User: The target is an HPr family phosphocarrier protein from a Planctomycetota bacterium: MSEAKATRRVTVANHTGLHIRPISLLAKLASQFRARIEVVKDRQRANAKSVLELLSLGGQPGEEFLLEAEGEDAEAAVEALARLFAQGFHEDEAQTAH

The starting binder is an antibody Fv, with each chain numbered sequentially: VH: EVQLVESGGGLVQPGGSLRLSCAASGFTFTVYVMHWVRQAPGKGLEWVASIYPVLDITSYADSVKGRFTISADTSKNTAYLQMNSLRAEDTAVYYCARGGYLRGSSGIVETVVYWGQGTLVTVSS VL: DIQMTQSPSSLSASVGDRVTITCRASQSDEFNDFAWYQQKPGKAPKLLIYSATTLQSGVPSRFSGSRSGTDFTLTISSLQPEDFATYYCQQLDAYNRLTFGQGTKVELK

Predicted starting complex, target first:
Amino acid sequence: MSEAKATRRVTVANHTGLHIRPISLLAKLASQFRARIEVVKDRQRANAKSVLELLSLGGQPGEEFLLEAEGEDAEAAVEALARLFAQGFHEDEAQTAH
Amino acid sequence: EVQLVESGGGLVQPGGSLRLSCAASGFTFTVYVMHWVRQAPGKGLEWVASIYPVLDITSYADSVKGRFTISADTSKNTAYLQMNSLRAEDTAVYYCARGGYLRGSSGIVETVVYWGQGTLVTVSS
Amino acid sequence: DIQMTQSPSSLSASVGDRVTITCRASQSDEFNDFAWYQQKPGKAPKLLIYSATTLQSGVPSRFSGSRSGTDFTLTISSLQPEDFATYYCQQLDAYNRLTFGQGTKVELK
């Protein structure tokens, strides 16, 4: 009953898309939170803590997804993951070009 | 309960090296960004470097790029700042600081919440 | 890079005065957080305001923050003896970089 819920639209901002490295970072970070977290597109859902489910989902540059989280730390989880998406998973010049 | 304790400061000659440590306790280290911020005597605060420990993602101020390396050991809840090729202008109190998720006006935000007490680095002949 | 222009660099005031400190950011993005810190000599900075307007727990209600676009203001409605200190604005960007204003020293007149 007191479980927090959070949702956030995110975009694949890096030019190489949601391949194994971005997926690995996403799963590592998601796994630090207690909340249940999913990455959602249309009819497909992937557990954000599962590399295999995220690989099956995939993602092209510019593609949008919905983050959905439920649990005590859901809002913090969604904020952290949304920042990782906005950073382009640190694959482009974002770390060095600003 | 949250504590950040810096260590490793001291007197060093120009061109020398020091390694600073920030021992963290009272929280799960892996989900928070750690920062090093320095303050030269009588001067303002200057950001030095940041690390996202679980991801090993780092950022550096232009003034220290190529000379300083931030790192973290999640098994020891400790962040480090390796300072090489030290210059007189690097003389400062070095603080470590931790990010946190707080409820702001429009939802949860990440902000810098906790600071250590600092460790003094003096670079002089 | 984000630039933070803080004004004034110092001011003299009496207990009971209304004090206003301003900070202008060259830019601010969705994930950026804006904060105000108080620092006394020999001490670490103390968080006063985050999210531009939200008062940190334990900070007296005489402190307030406001925002208009990239212009940010810290106000102390009635200065107390313990408020003589240096104040910094700070922005945390989406890439975990911090930028500080140069500080405002508030001194007893």

Where does it sit?

Advisor: Mainly on two helical stretches of the target, around Leu25 to Gln32 and Glu75 to Gln87, with Arg8 on a strand and His90 in a loop. All structures and binding changes here are predictions, not measurements. Each mutant is built from and compared with the reference, the best design so far.

User: Heavy Gly99, in CDR-H3, has no steady target contact. Is G99S likely to hurt the interaction?

Advisor: No, predicted binding stays about the same. Serine makes no steady contact either, so the reference is unchanged.

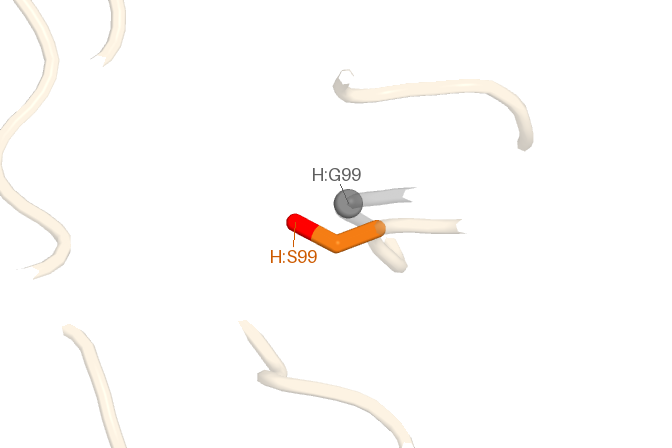
Heavy G99S, with no target residue near enough to draw; close-ups show old side chains in gray, new ones in orange and target residues in blue. Here and below, any dashes link polar atoms that lie close in one sampled model; the discussion ignores those that don't recur across predictions.

User: Heavy Leu55, in CDR-H2, rests against the target's Leu25, Lys28, Leu29 and Leu84. Is L55F worse than the reference?

Advisor: Yes, it is predicted to be far worse, and is dropped. No reliable complex emerges. This leucine-rich patch may lack room for a rigid aromatic ring.

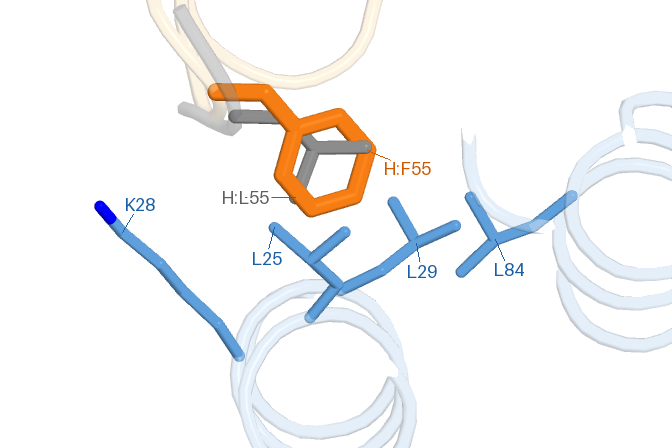
Heavy L55F beside target Leu25, Lys28, Leu29 and Leu84.

User: Light Arg97, in CDR-L3, touches the target's His98. Would R97I help or hurt?

Advisor: Neither, in the prediction, so the reference stays. Isoleucine loses that contact, which suggests it contributes little.

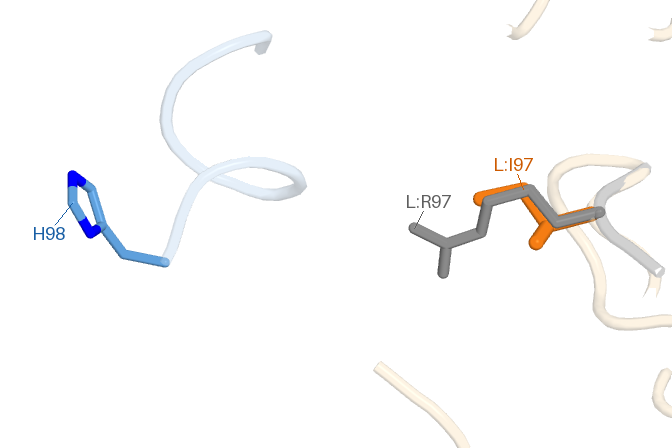
Light R97I near target His98.

User: Heavy Arg103, in CDR-H3, forms a salt bridge with the target's Glu75. Would you expect R103E to help engagement?

Advisor: No, it should hinder it greatly, and is set aside. The binder's placement becomes uncertain, probably because two repelling negative charges replace an attractive pair.

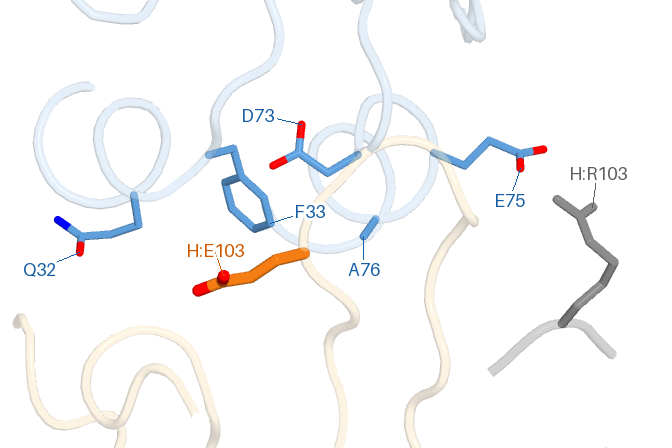
Heavy R103E overlaid on the earlier pose, near target Asp73, Glu75 and Ala76.

User: Heavy Phe29 has no steady target contact, heavy Glu110 pairs with the target's Arg83, and light Ala94's backbone hydrogen-bonds to Gln87. Are heavy F29L, heavy E110Q and light A94Y likely to hurt?

Advisor: No, together they should help, and this mutant becomes the reference. Heavy Leu29 makes no steady contact. Gln110 trades the salt bridge for packing against Glu79 and Arg83, while Tyr94 keeps the backbone bond and also leans on Gln87. Heavy Tyr101 loses Glu79, and light Asn96 loses its hydrogen bond to Arg83. Added packing and less negative charge beside Glu79 may explain the gain, but no single substitution can be credited.

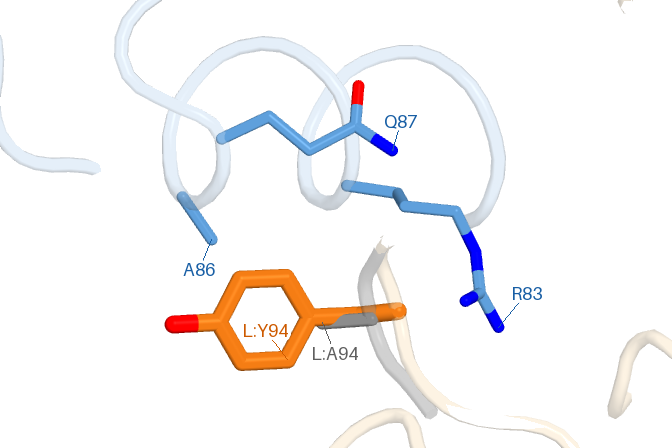
Light A94Y beside target Arg83, Ala86 and Gln87.

User: Heavy Thr30 hydrogen-bonds to the target's Gln32, and heavy Tyr101 touches Ala76. Light Phe31 lies against Arg8, Ala82, Arg83 and Ala86, with a backbone bond to Arg83. Is the mutant with heavy T30R, heavy Y101H and light F31I worse?

Advisor: Yes, far worse by prediction, and it is discarded. There is no dependable pose to inspect. Shrinking two aromatic side chains could cost packing, though Arg30 could also be responsible.

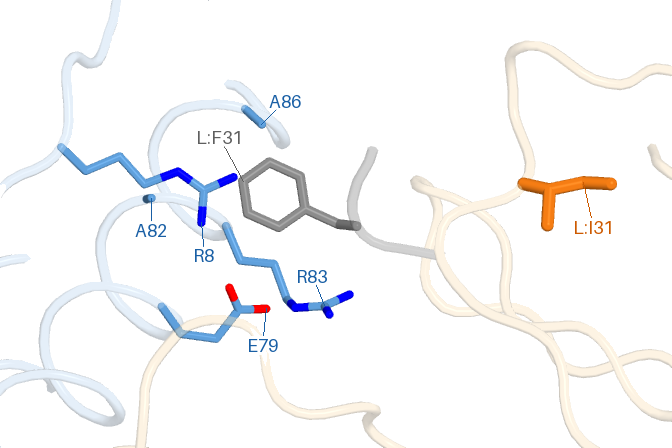
Light F31I overlaid on the earlier pose, near target Arg8, Ala82, Arg83 and Ala86.

User: Heavy Tyr52 touches the target's Leu29, heavy Leu55 touches Leu25 and Leu29, and light Glu30 forms a salt bridge with Arg8. Would heavy Y52L, heavy L55E and light E30R help or hurt?

Advisor: They are expected to hurt badly, so none is kept. The complex is poorly defined. Plausibly a charge among leucines and an arginine facing Arg8 are both unfavorable, but the effects are not separated.

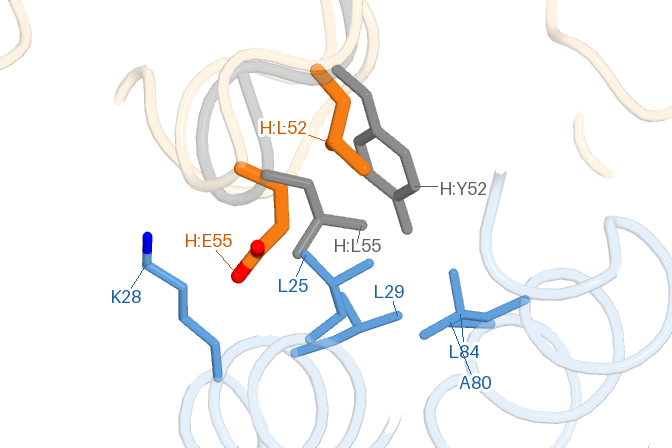
Heavy L55E and Y52L overlaid on the earlier pose, near target Leu25, Lys28, Leu29 and Leu84.

User: Heavy Ile57 touches the target's His90, light Phe31 covers its patch around Arg83, and light Arg97 now has no steady contact. Would you expect heavy I57H, light F31D and light R97T to help?

Advisor: No, they should hinder engagement, and the reference stands. His57 keeps His90 and adds a hydrogen bond to Glu93, and heavy Tyr101 regains Glu79. But neither Asp31 nor Thr97 holds a contact, the light Glu30 bridge to Arg8 breaks, and light Tyr94 stops packing against Gln87. Losing the phenyl ring may loosen the light chain's hold.

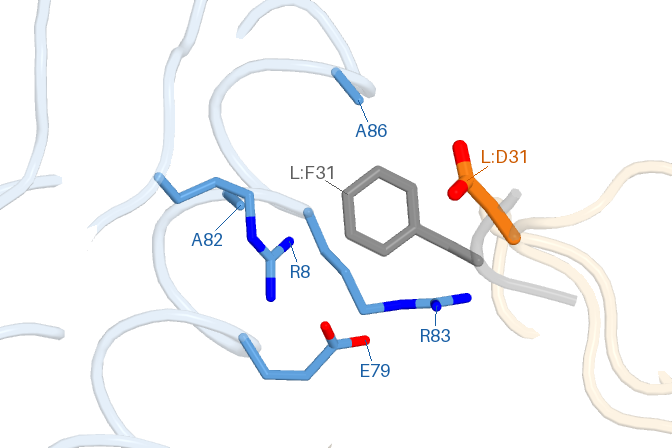
Light F31D near target Arg8, Ala82, Arg83 and Ala86.

User: Heavy Arg103 and Ile108 both meet the target's Glu75, and light Glu30 pairs with Arg8. Are heavy R103Y, heavy I108Y and light E30D likely to hurt?

Advisor: Yes, probably severely, and they are not carried forward. No trustworthy arrangement is found. Tyr103 cannot form a salt bridge, Tyr108 may crowd the helix, and the shorter Asp30 may not reach Arg8.

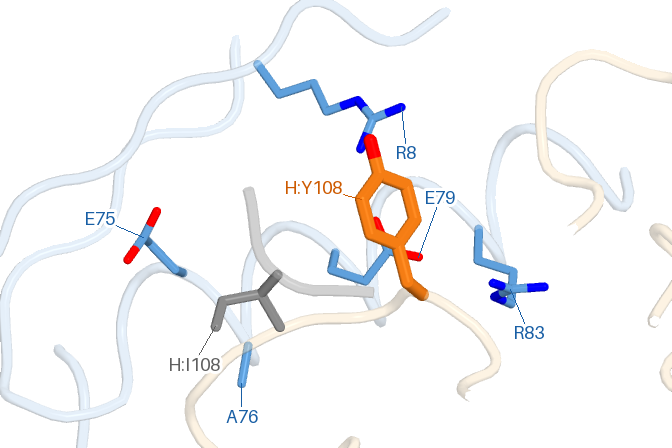
Heavy I108Y overlaid on the earlier pose, near target Glu75, Ala76 and Glu79.

User: Heavy Val54 touches the target's Gln32, heavy Gln110 touches Glu79 and Arg83, and light Phe31 sits between Arg8 and the helix. Is the mutant with heavy V54Y, heavy Q110W and light F31D worse?

Advisor: Yes, predicted binding is far worse, so it is dropped. The pose is unresolved. Two bulky rings may crowd the interface while Phe31's packing is lost.

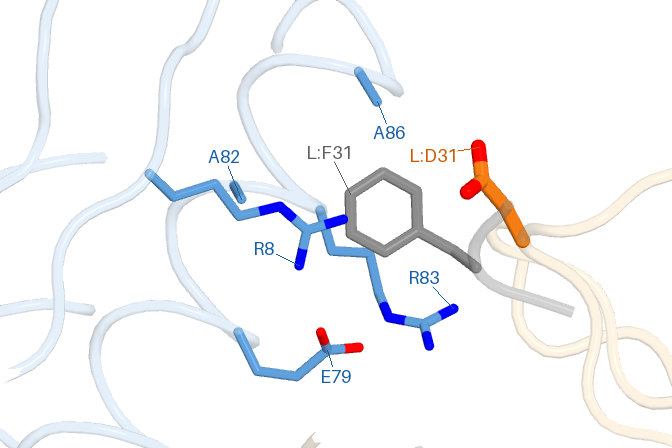
Light F31D overlaid on the earlier pose, near target Arg8, Ala82, Arg83 and Ala86.

User: Heavy Val33, in CDR-H1, has no steady target contact. Would V33T help or hurt?

Advisor: Neither, by prediction, and the reference remains. The similarly shaped threonine also makes no steady contact, although heavy Tyr101 picks up Glu79.

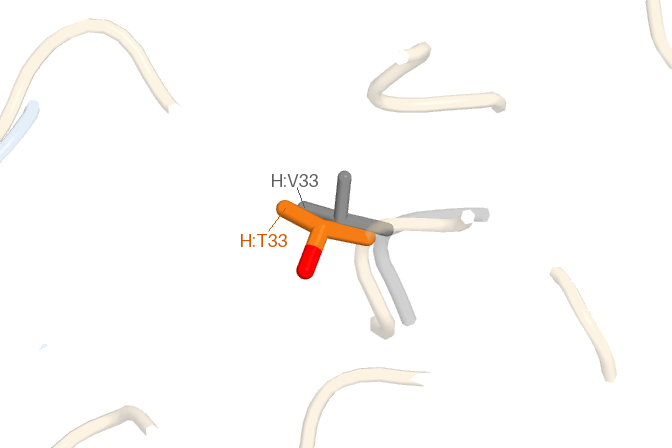
Heavy V33T, with no target residue near enough to draw.

User: Heavy Leu55 rests on the target's Leu25 and Leu29. Would you expect L55P to help?

Advisor: No, it should hinder engagement, and leucine stays. Proline touches both leucines and Lys28, and heavy Ile57 gains Leu25, so the contacts do not explain the loss. Proline may fill the patch less well or strain the loop.

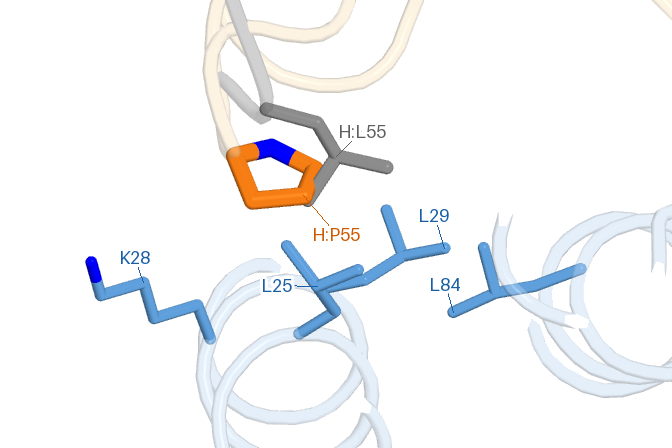
Heavy L55P beside target Leu25, Lys28, Leu29 and Leu84.

User: Heavy Leu55 meets those same leucines, heavy Tyr101 touches the target's Ala76, and light Tyr95 touches Gln87. Are heavy L55R, heavy Y101T and light Y95G likely to hurt?

Advisor: Yes, a large loss is predicted, and they are discarded. The binder has no convincing placement. A charge in the nonpolar patch near Lys28, or the loss of either ring, could be responsible.

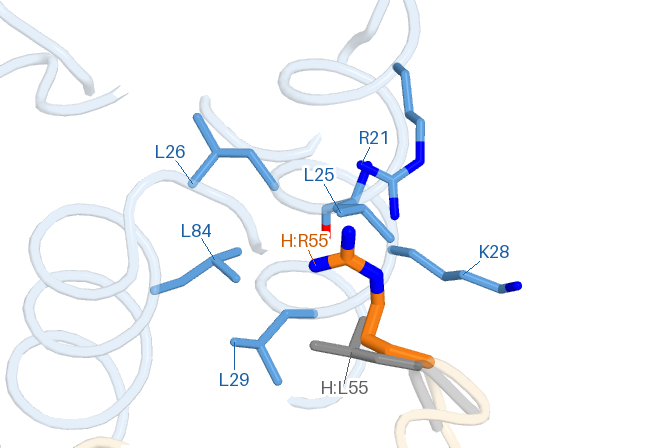
Heavy L55R overlaid on the earlier pose, near target Arg21, Leu25, Lys28 and Leu29.

User: Heavy Thr30, in CDR-H1, hydrogen-bonds to the target's Gln32. Is T30D worse than the reference?

Advisor: Yes, it is modelled as worse, so threonine stays. Aspartate only grazes Gln32, suggesting that it cannot reproduce the hydroxyl's hydrogen bond.

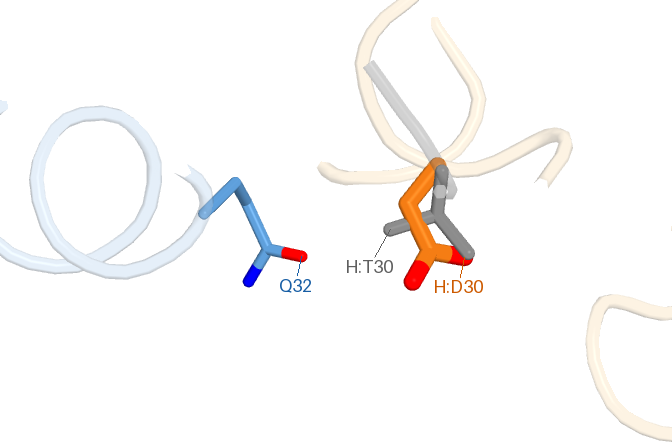
Heavy T30D near target Gln32.

User: Heavy Tyr52, in CDR-H2, lies against the target's Leu29. Would Y52L alone help or hurt?

Advisor: It is predicted to help greatly, and this mutant becomes the reference. Leu52 has no steady contact itself, but heavy Tyr101 and Ile108 both gain Glu79. Perhaps removing the ring lets the binder settle closer. The earlier loss in a mutant containing Y52L therefore probably came from heavy L55E, light E30R or both.

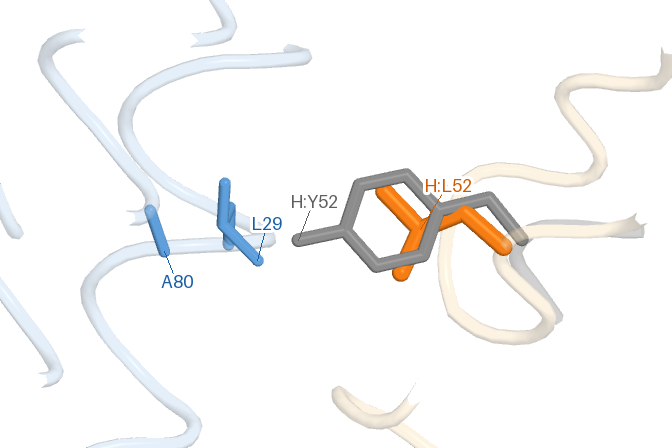
Heavy Y52L near target Leu29 and Ala80.

User: Heavy Ile57, also in CDR-H2, touches the target's His90. Would you expect I57L to help?

Advisor: Yes, it should help, and it is kept. Leu57 retains His90, and heavy Leu52 now reaches the target's Leu29. The different branching may let the loop fit more snugly.

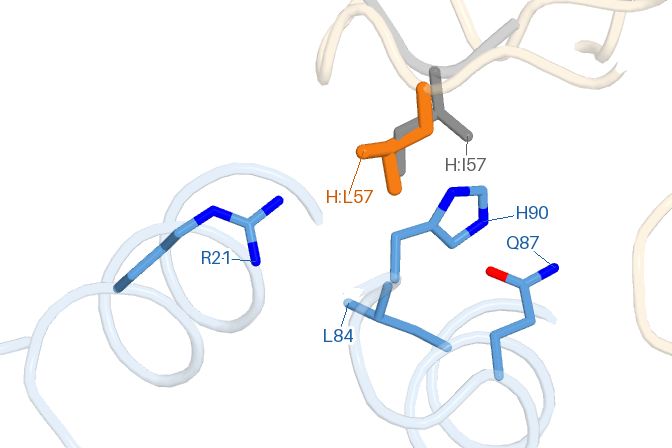
Heavy I57L beside target Arg21, Leu84, Gln87 and His90.

User: Which design is best overall?

Advisor: The one with heavy F29L, Y52L, I57L and E110Q plus light A94Y. It has a confidently modelled interface and is predicted to bind far better than the start.

Its sequence is: VH: EVQLVESGGGLVQPGGSLRLSCAASGFTLTVYVMHWVRQAPGKGLEWVASILPVLDLTSYADSVKGRFTISADTSKNTAYLQMNSLRAEDTAVYYCARGGYLRGSSGIVQTVVYWGQGTLVTVSS VL: DIQMTQSPSSLSASVGDRVTITCRASQSDEFNDFAWYQQKPGKAPKLLIYSATTLQSGVPSRFSGSRSGTDFTLTISSLQPEDFATYYCQQLDYYNRLTFGQGTKVELK

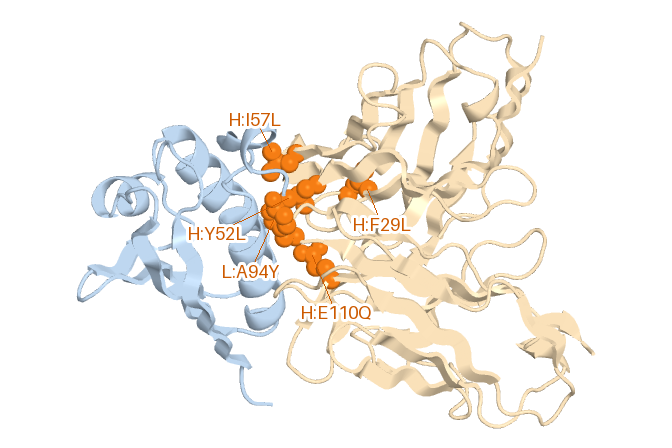
The final complex, with the target pale blue, the binder pale orange and the changed side chains as orange spheres.

User: What does this target want from a binder?

Advisor: The predictions favor leucines at heavy 52, 55 and 57, covering the target's Leu25, Leu29, Leu84 and His90. They also favor heavy Arg103 opposite Glu75, and threonine over aspartate at heavy 30, near Gln32.

Evidence from combined substitutions is less certain. It supports light Glu30 opposite Arg8, light Phe31 against Arg8 and Arg83, neutral heavy Gln110 beside Glu79 and Arg83, and heavy Ile108 along the same helix. Tyrosines appear to suit heavy 101, over Ala76 and Ala80, and light 94 and 95, around Gln87.

The predictions argue against aromatic bulk at heavy 52 or 55, proline and probably charge at heavy 55, removing light Phe31's ring, and placing like charges opposite Glu75 or, probably, Arg8.